The target was the B12-binding domain of dimethylamine corrinoid protein 1 from Methanosarcina acetivorans. Its site comprised a helix, a neighbouring strand and the adjoining loops, and the binder was a 117-residue nanobody (VHH).

Target sequence: MGVIVNGTVEGDVHDIGKSIVSTMLQSAGFEVHDIGRDVPIKNFVEKAKEVNADMIGLSALMTTTLPGQRDVIELLKEEGLRENVKVMIGGAPATQAWADKIGADCYAENASEAVAKAKELLA

Starting nanobody: QLQLVESGGGLVQAGGSMRLSCAASGSVRDYFYGWHRQAPGKQRELVAAIEGDETYYDDSVKGRFTISRDNTKNTVYLQMNSLKVEDTAVYYCARIDNIDDKLRFYWGQGTQVTVSS

Co-folded model of the target and the binder:
């Protein structure tokens, strides 16, 4: 079904929302690598390379940590990997407008939507 | 080997209350625990979860259900108030361990909750 790396961005210690998304993605048949919370930007990219991820899921639950979502996308570009992986973002302060601004592939408002978007993008 | 045993289900009238228990054979502190339910012909759905100091509730149960834990008894609870016929389902306790960035699910056997009008 696809390989997904999922985590909460650096500086953000919120865990339960990310864990719910990981749970639902795995129940839907995706191979999920949940790398936890407060995840350094580079660790998302390194794990995605290690497991040949099809998608990276980025949660940010504070407005002050939202830029971490952009930073992952920028690092993917710097390493020439942006076109190899889909990027999904989520978290309470995240919006579709923010997703568009940073160049994410999708925004998911809740865990059910995350599963639907992952199926659509990785089909 | 972690074991999860649910109890507390049964028959209840609409508007009533019921508390489910999930007894774990090890510590429940700091682990992700979820209550899922599956009605006949429906997909299993997550209704409540607890991890650390954080909780989650599905919109269909917010304000009516409360998840909690007792670390001294290694037990996770689901308090269900203002029960509706549509809450009828088998309720499963689940724990998720994250081992080497991979999820491992542990499931109980389930306990039936039947809400009659």
């Amino acid at each position: 079904m696809g390989v997904i790396v999922n985590g909460t961005v650096e500086g953000d210690v919120h865990d339960i929302g990310k864990s719910i998304v990981s749970t639902m993605l795995q129940s839907a048949g995706f191979e999920v690598h949940d790398i936890g919370r407060d995840v350094p930007i580079k660790n998302f990219v390194e794990k995605a390379k290690e497991v040949n991820a099809d998608m990276i899921g980025l949660s940010a639950l504070m407005t002050t940590t939202l830029p971490g979502q952009r930073d992952v996308i920028e690092l993917l570009k710097e390493e020439g990997l942006r076109e190899n992986v889909k990027v999904m973002i989520g978290g309470a302060p995240a919006t579709q407008a923010w997703a568009d601004k940073i160049g994410a592939d999708c925004y998911a408002e809740n865990a059910s939507e995350a599963v639907a978007k992952a199926k659509e993008l990785l089909a | 080997q972690l074991q999860l045993v649910e109890s507390g289900g049964g028959l209840v009238q609409a508007g009533g209350s019921m508390r489910l228990s999930c007894a774990a054979s090890g510590s429940v502190r700091d682990y992700f625990y979820g209550w899922h339910r599956q009605a006949p012909g429906k997909q299993r759905e997550l209704v409540a979860a607890i991890e650390g100091d954080e909780t989650y509730y599905d919109d269909s149960v917010k304000g009516r259900f409360t998840i909690s834990r007792d670390n001294t008894k290694n037990t996770v609870y689901l308090q269900m108030n203002s029960l509706k016929v549509e809450d009828t389902a088998v309720y499963y306790c689940a724990r998720i361990d994250n081992i080497d960035d991979k999820l491992r699910f542990y499931w109980g056997q389930g306990t039936q909750v039947t809400v009659s009008s």

In the starting design, CDR1, CDR2 and a framework leucine gathered around the hydrophobic target residues I16 and I20, while CDR3 reached across the helix to target H33 and D34. Numbering is sequential along each chain, not by an antibody scheme, and residues belong to the binder unless marked as the target's.

All structures and binding effects described here were predicted by computation, not measured. Each mutant was made from, and ranked against, the best design up to that point, called the working design.

## Mutant 1: D101→H

The CDR3 change D101→H outperformed the starting design in silico and was carried forward. Aspartate had formed a salt bridge with target K47. Histidine replaced this with a hydrogen bond, kept the backbone pairing with target D34 and the contact with target I35, and added packing against target H33 and D34. The broader fit may have outweighed the lost charge pair.

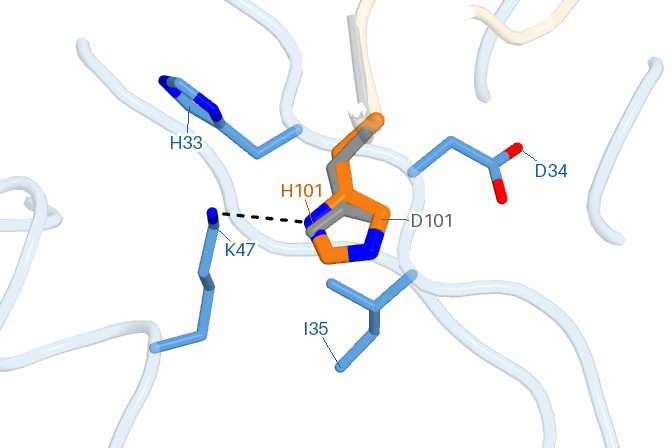
D101→H beside target H33, D34, I35 and K47, with the old side chain in gray, the new one in orange and target residues in blue. In every panel, a dashed line is a polar contact in that particular model; a bond that most other predictions lack is treated as absent in the text.

## Mutant 2: H101→I

With H101→I, the modelled interaction got much weaker, so histidine stayed. The mutant could not be placed reliably on the target, leaving its contacts unknown. A branched aliphatic side chain may have been a poor substitute for a flat, polar ring against target H33, D34, I35 and K47.

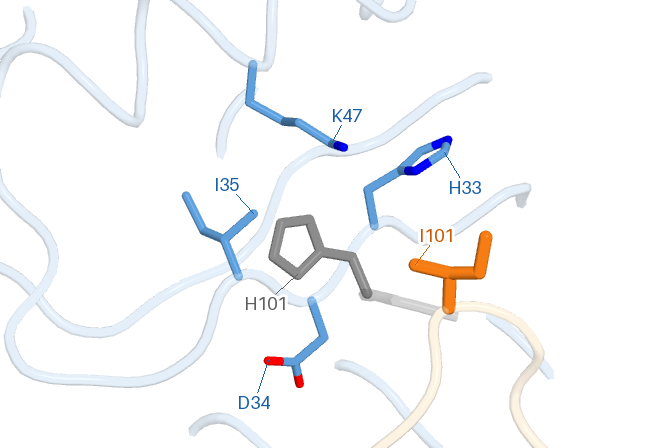
H101→I superimposed on the earlier pose, with target H33, D34, I35 and K47.

## Mutant 3: A49→I + N98→G

The pair A49→I + N98→G underperformed by a wide margin in silico and was discarded. A49 in CDR2 had only grazed target I16, whereas N98 in CDR3 had hydrogen-bonded to both the backbone and side chain of target D34. No dependable pose emerged. Glycine lacks the amide for such bonds, but this mutant could not apportion the loss between the changes.

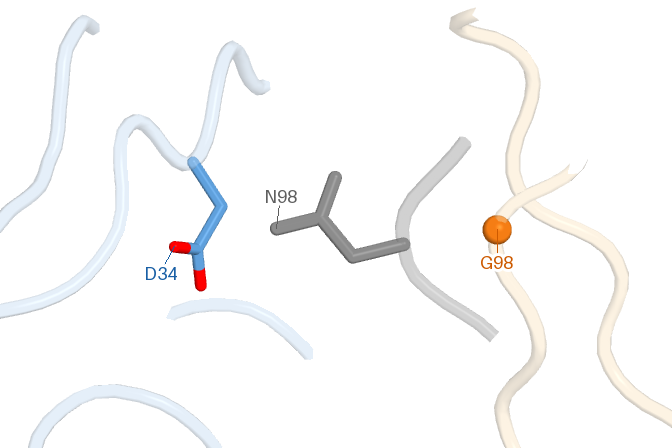
N98→G superimposed on the earlier pose, with target D34.

## Mutant 4: H101→Y

H101→Y was expected to give a much weaker binder and was not kept. Tyrosine retained the backbone pairing with target D34 and packed against target D34, I35 and K47. It lacked histidine's contact with target H33 and hydrogen bond to target K47, losses that may have contributed in this background.

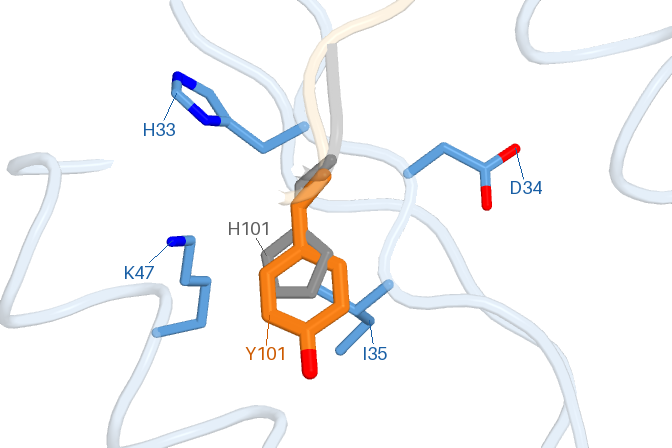
H101→Y among target H33, D34, I35 and K47.

## Mutant 5: T55→S + I96→S

Together, T55→S + I96→S were expected to hurt greatly, and neither was retained. Position 55 in CDR2 remained marginal to target I16, while serine at 96 in CDR3 gave up most of isoleucine's contact with target T23. Other CDR3 residues gained contacts along the strand, but H101 lost its packing against target H33 and D34 and its hydrogen bond to target K47. The pair may have altered how the loop sat.

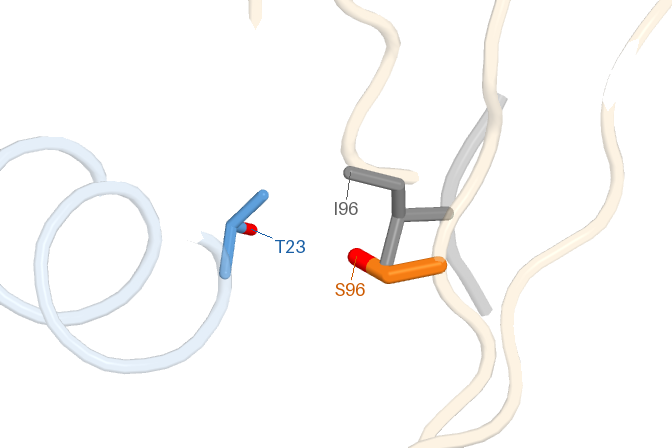
I96→S next to target T23.

## Mutant 6: H101→G + L103→I

The modelled interaction became far weaker with H101→G + L103→I, and the working design stood. In place of histidine's extensive contacts, glycine made only a backbone hydrogen bond to target H33. L103 had rested against target S22 and Q26, with a backbone hydrogen bond to the latter, whereas isoleucine touched target V32 and D34. Either disruption of CDR3 could have been costly.

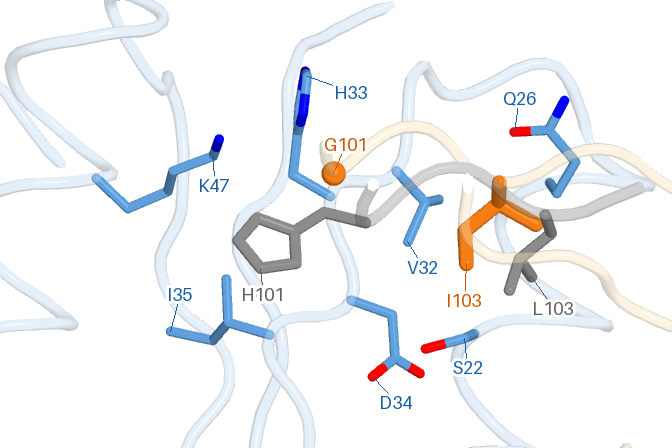
H101→G + L103→I with target S22, Q26, V32, H33, D34, I35 and K47.

## Mutant 7: L103→Q

L103→Q markedly underperformed in silico and was dropped. Glutamine left target S22 and Q26 for target H33 and D34, hydrogen-bonding to the latter's backbone. The binder shifted: E51 gained a bond to target I16, but I96 lost target T23 and H101 lost its backbone pairing with target D34. Leucine thus appeared to help hold CDR3 in register by resting on the helix.

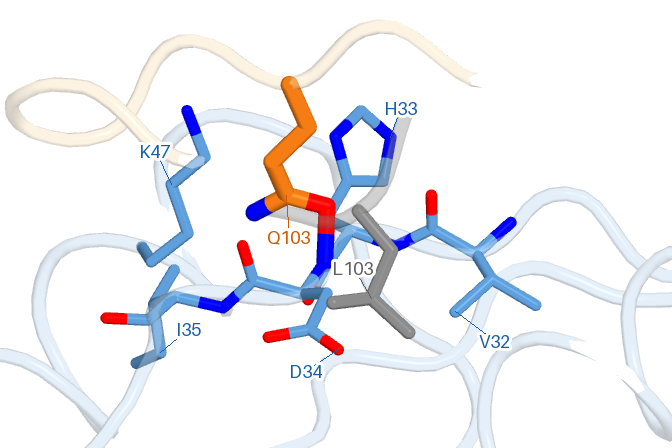
L103→Q, with the old binder superimposed on the new pose, near target V32, H33, D34, I35 and K47.

## Mutant 8: T55→D

T55→D left the modelled interaction essentially unchanged and was not adopted. Both threonine and aspartate merely brushed target I16, which probably explained why an added negative charge mattered so little here.

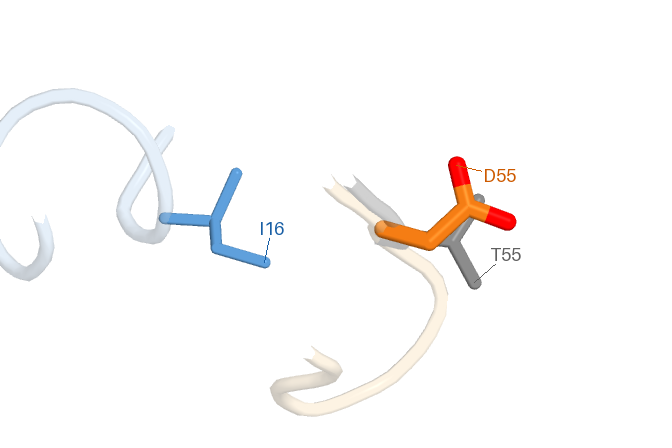
T55→D near target I16.

## Mutant 9: E54→W

The CDR2 change E54→W was expected to hurt, so glutamate remained. It had packed against target H14 and I16 and hydrogen-bonded to the backbone of target D15 and I16. Tryptophan kept only the packing against target I16, and nearby E51 lost contacts too. A carboxylate can accept hydrogen bonds from backbone amides at the start of a helix, a role that hydrophobic bulk apparently could not replace.

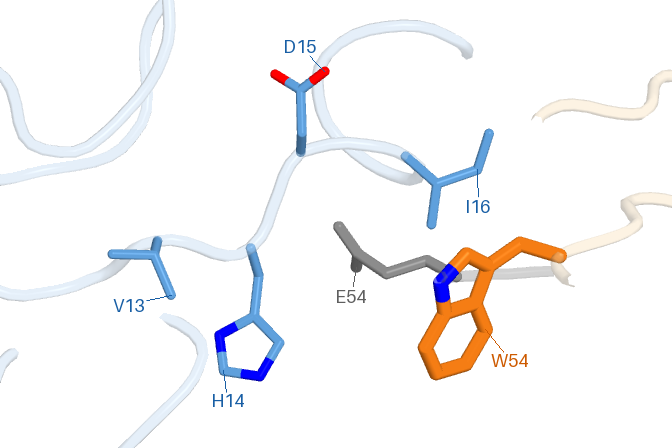
E54→W beside target V13, H14, D15 and I16.

## Mutant 10: K102→R

With K102→R in CDR3, the modelled interaction got stronger, and this became the working design. Lysine had simply packed against target H33. Arginine preserved that contact and added a hydrogen bond to the backbone of target V32. Since both are positively charged, the gain probably came from the reach and geometry of the guanidinium group.

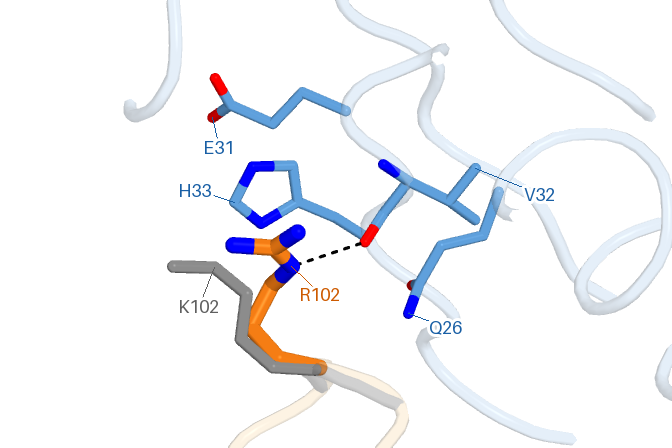
K102→R with target Q26, E31, V32 and H33.

## Mutant 11: E51→N + E54→Y

The CDR2 mutant E51→N + E54→Y was expected to be a weaker binder and was set aside. E51 had packed against target D15 and I16 and hydrogen-bonded to target S19, but asparagine scarcely reached target I16. Tyrosine at 54, like tryptophan, touched target I16 without bonding to the backbone. This again suggested a role for the E54 carboxylate, although the two changes were not separated.

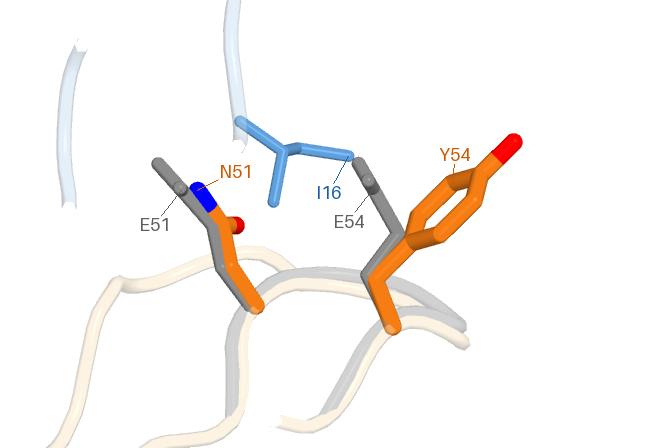
E51→N + E54→Y near target I16, with the old binder superimposed on the new pose.

## Mutant 12: N98→D

N98→D underperformed severely in silico and was rejected. Asparagine had hydrogen-bonded to target D34, and the mutant yielded no trustworthy pose. Aspartate has nearly the same shape, but its charged side chain cannot donate a hydrogen bond and would probably have repelled the target carboxylate.

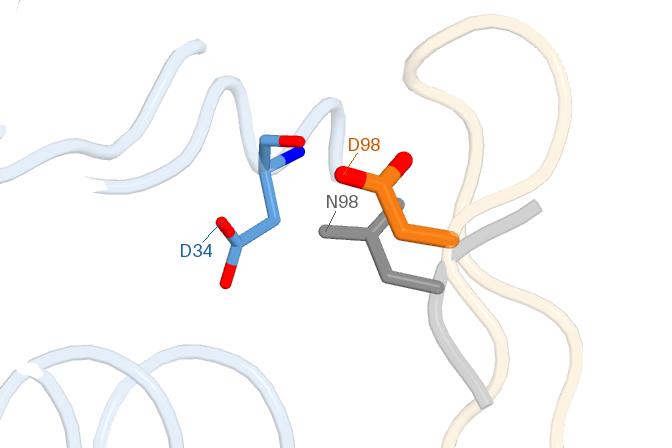
N98→D with target D34.

## Mutant 13: A49→D

A49→D was expected to hurt substantially and was not carried forward. Alanine had made only glancing contact with target I16, and the aspartate mutant had no reliable placement. Burying a larger, charged group near the hydrophobic face of the helix was a plausible cause.

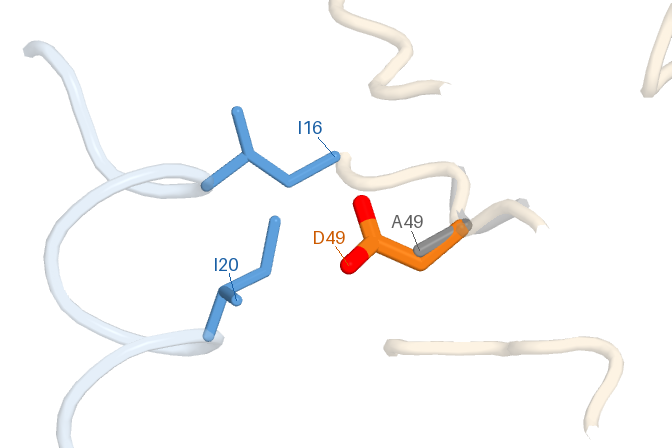
A49→D superimposed on the earlier pose, with target I16 and I20.

## Mutant 14: R102→S

After R102→S, the modelled interaction was far weaker, so arginine was retained. Serine lost both the packing against target H33 and the hydrogen bond to target V32, which it hardly reached. Together with the lysine comparison, this suggested that position 102 needed length to meet the strand and benefited further from a well-placed donor.

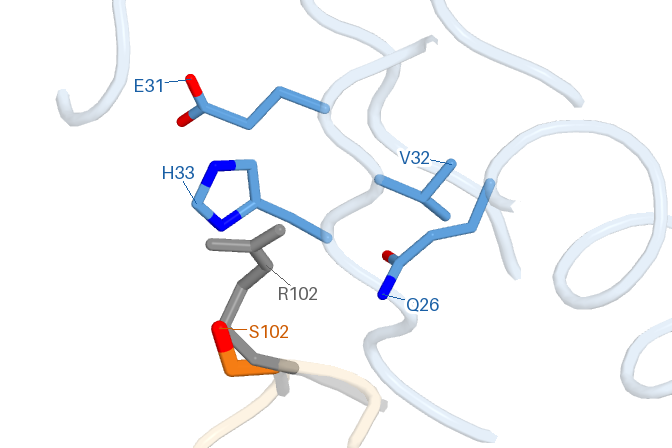
R102→S with target Q26, E31, V32 and H33.

## Mutant 15: A49→I

On its own, A49→I was expected to make a much weaker binder, and alanine stayed. Isoleucine and L103 both gained packing against target T23, but F32 and L46 lost target I20, and E51 no longer packed against target D15. The extra bulk may have pushed these neighbours off the target. This change could therefore have sufficed for the loss in mutant 3, leaving the effect of N98→G unresolved.

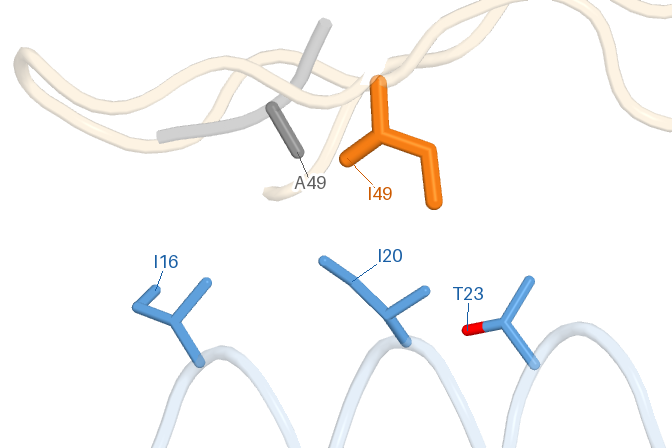
A49→I near target I16, I20 and T23.

## Mutant 16: F32→L + Y33→M

The CDR1 pair F32→L + Y33→M outperformed the working design in silico, and both changes were kept. Phenylalanine had touched target I16, S19 and I20, whereas leucine touched only target I16. Neither residue at 33 made a consistent target contact. Elsewhere, framework L46 gained target M24 and I96 lost target T23. The binder may have settled differently on the helix, but the contacts did not clearly explain the gain, and neither change was tested alone.

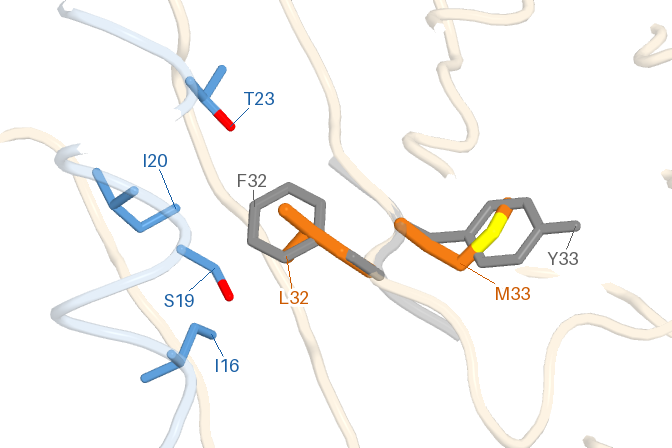
F32→L + Y33→M with target I16, S19, I20 and T23.

## Mutant 17: H101→Y

In the updated working design, H101→Y performed about as well as histidine in silico and was not adopted. Tyrosine again lacked the hydrogen bond to target K47, but unlike in mutant 4 it preserved the packing against target H33. That packing may have mattered more than the bond, and the effect of the change evidently depended on the surrounding sequence.

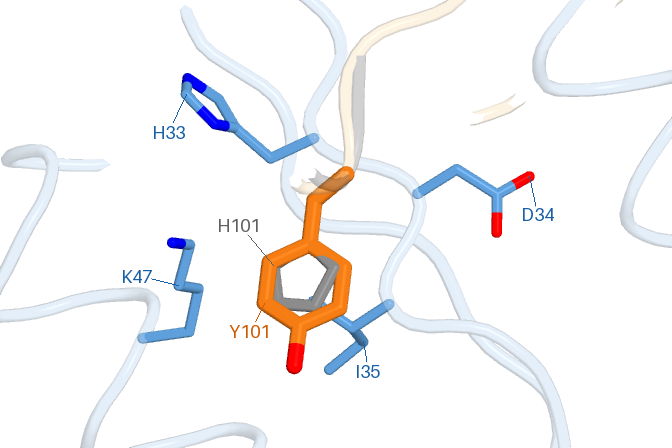
H101→Y beside target H33, D34, I35 and K47.

## Mutant 18: E51→M + Y56→I

Combining E51→M + Y56→I in CDR2 made the modelled interaction much weaker, and both were discarded. Methionine still packed against target D15 and I16, removing a close approach of like charges but also the hydrogen bond to target S19. Isoleucine at 56 touched target I16 and I20, as tyrosine had. These similar contacts did not account for so large a loss.

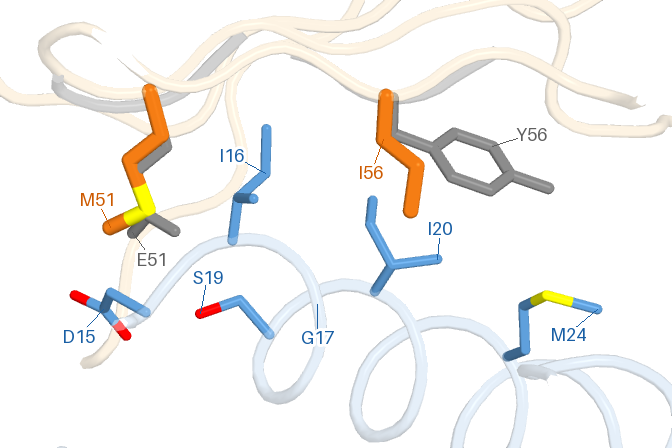
E51→M + Y56→I with target D15, I16, G17, S19, I20 and M24.

## Mutant 19: E51→I

E51→I was expected neither to help nor to hurt appreciably, so glutamate stayed. Isoleucine kept the packing against target D15 and I16, and losing the bond to target S19 may have been offset by relief of repulsion from target D15. This tolerance cast suspicion on Y56→I in mutant 18, although methionine at 51 was never tested alone.

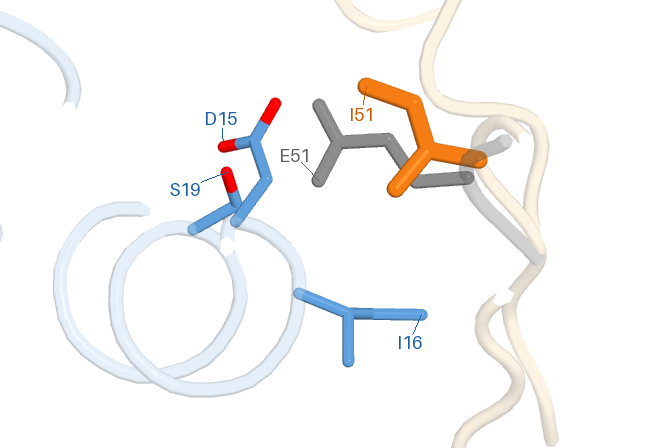
E51→I beside target D15, I16 and S19.

## The final design and the target's preferences

The best design was mutant 16, which carried F32→L + Y33→M + D101→H + K102→R. It far outperformed the starting design in silico, and its interface was predicted with confidence.

Final nanobody: QLQLVESGGGLVQAGGSMRLSCAASGSVRDYLMGWHRQAPGKQRELVAAIEGDETYYDDSVKGRFTISRDNTKNTVYLQMNSLKVEDTAVYYCARIDNIDHRLRFYWGQGTQVTVSS

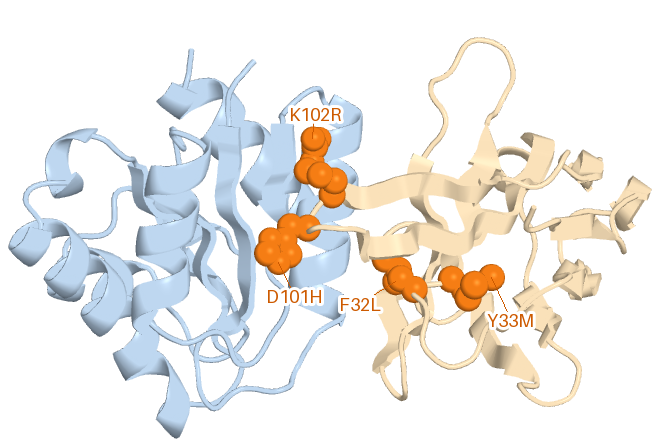
The whole final complex, with the target in pale blue, the binder in pale orange and side chains that differ from the start as orange spheres.

Along the target strand, the predictions favored a CDR3 that combined packing with hydrogen bonds to the backbone. That meant a neutral amide at 98 facing target D34, a ring at 101 lying against target H33, and a long donor at 102, preferably arginine, reaching target V32. Histidine was the dependable choice at 101, with tyrosine matching it in only one background. Leucine at 103 linked the loop to target S22 and Q26, beside F105 on target T23.

On the helix, the predictions favored hydrophobic cover of target I16, I20 and M24 by L32, L46 and Y56, with L32 assessed only alongside M33. They also favored a small alanine at 49 and a glutamate at 54 bonding to the backbone of target D15 and I16. Position 51 tolerated isoleucine and position 55 aspartate. The changes to avoid, by these predictions, were bulk or negative charge at 49, large aromatics at 54, an acid at 98, isoleucine at 101, a short side chain at 102 and glutamine at 103.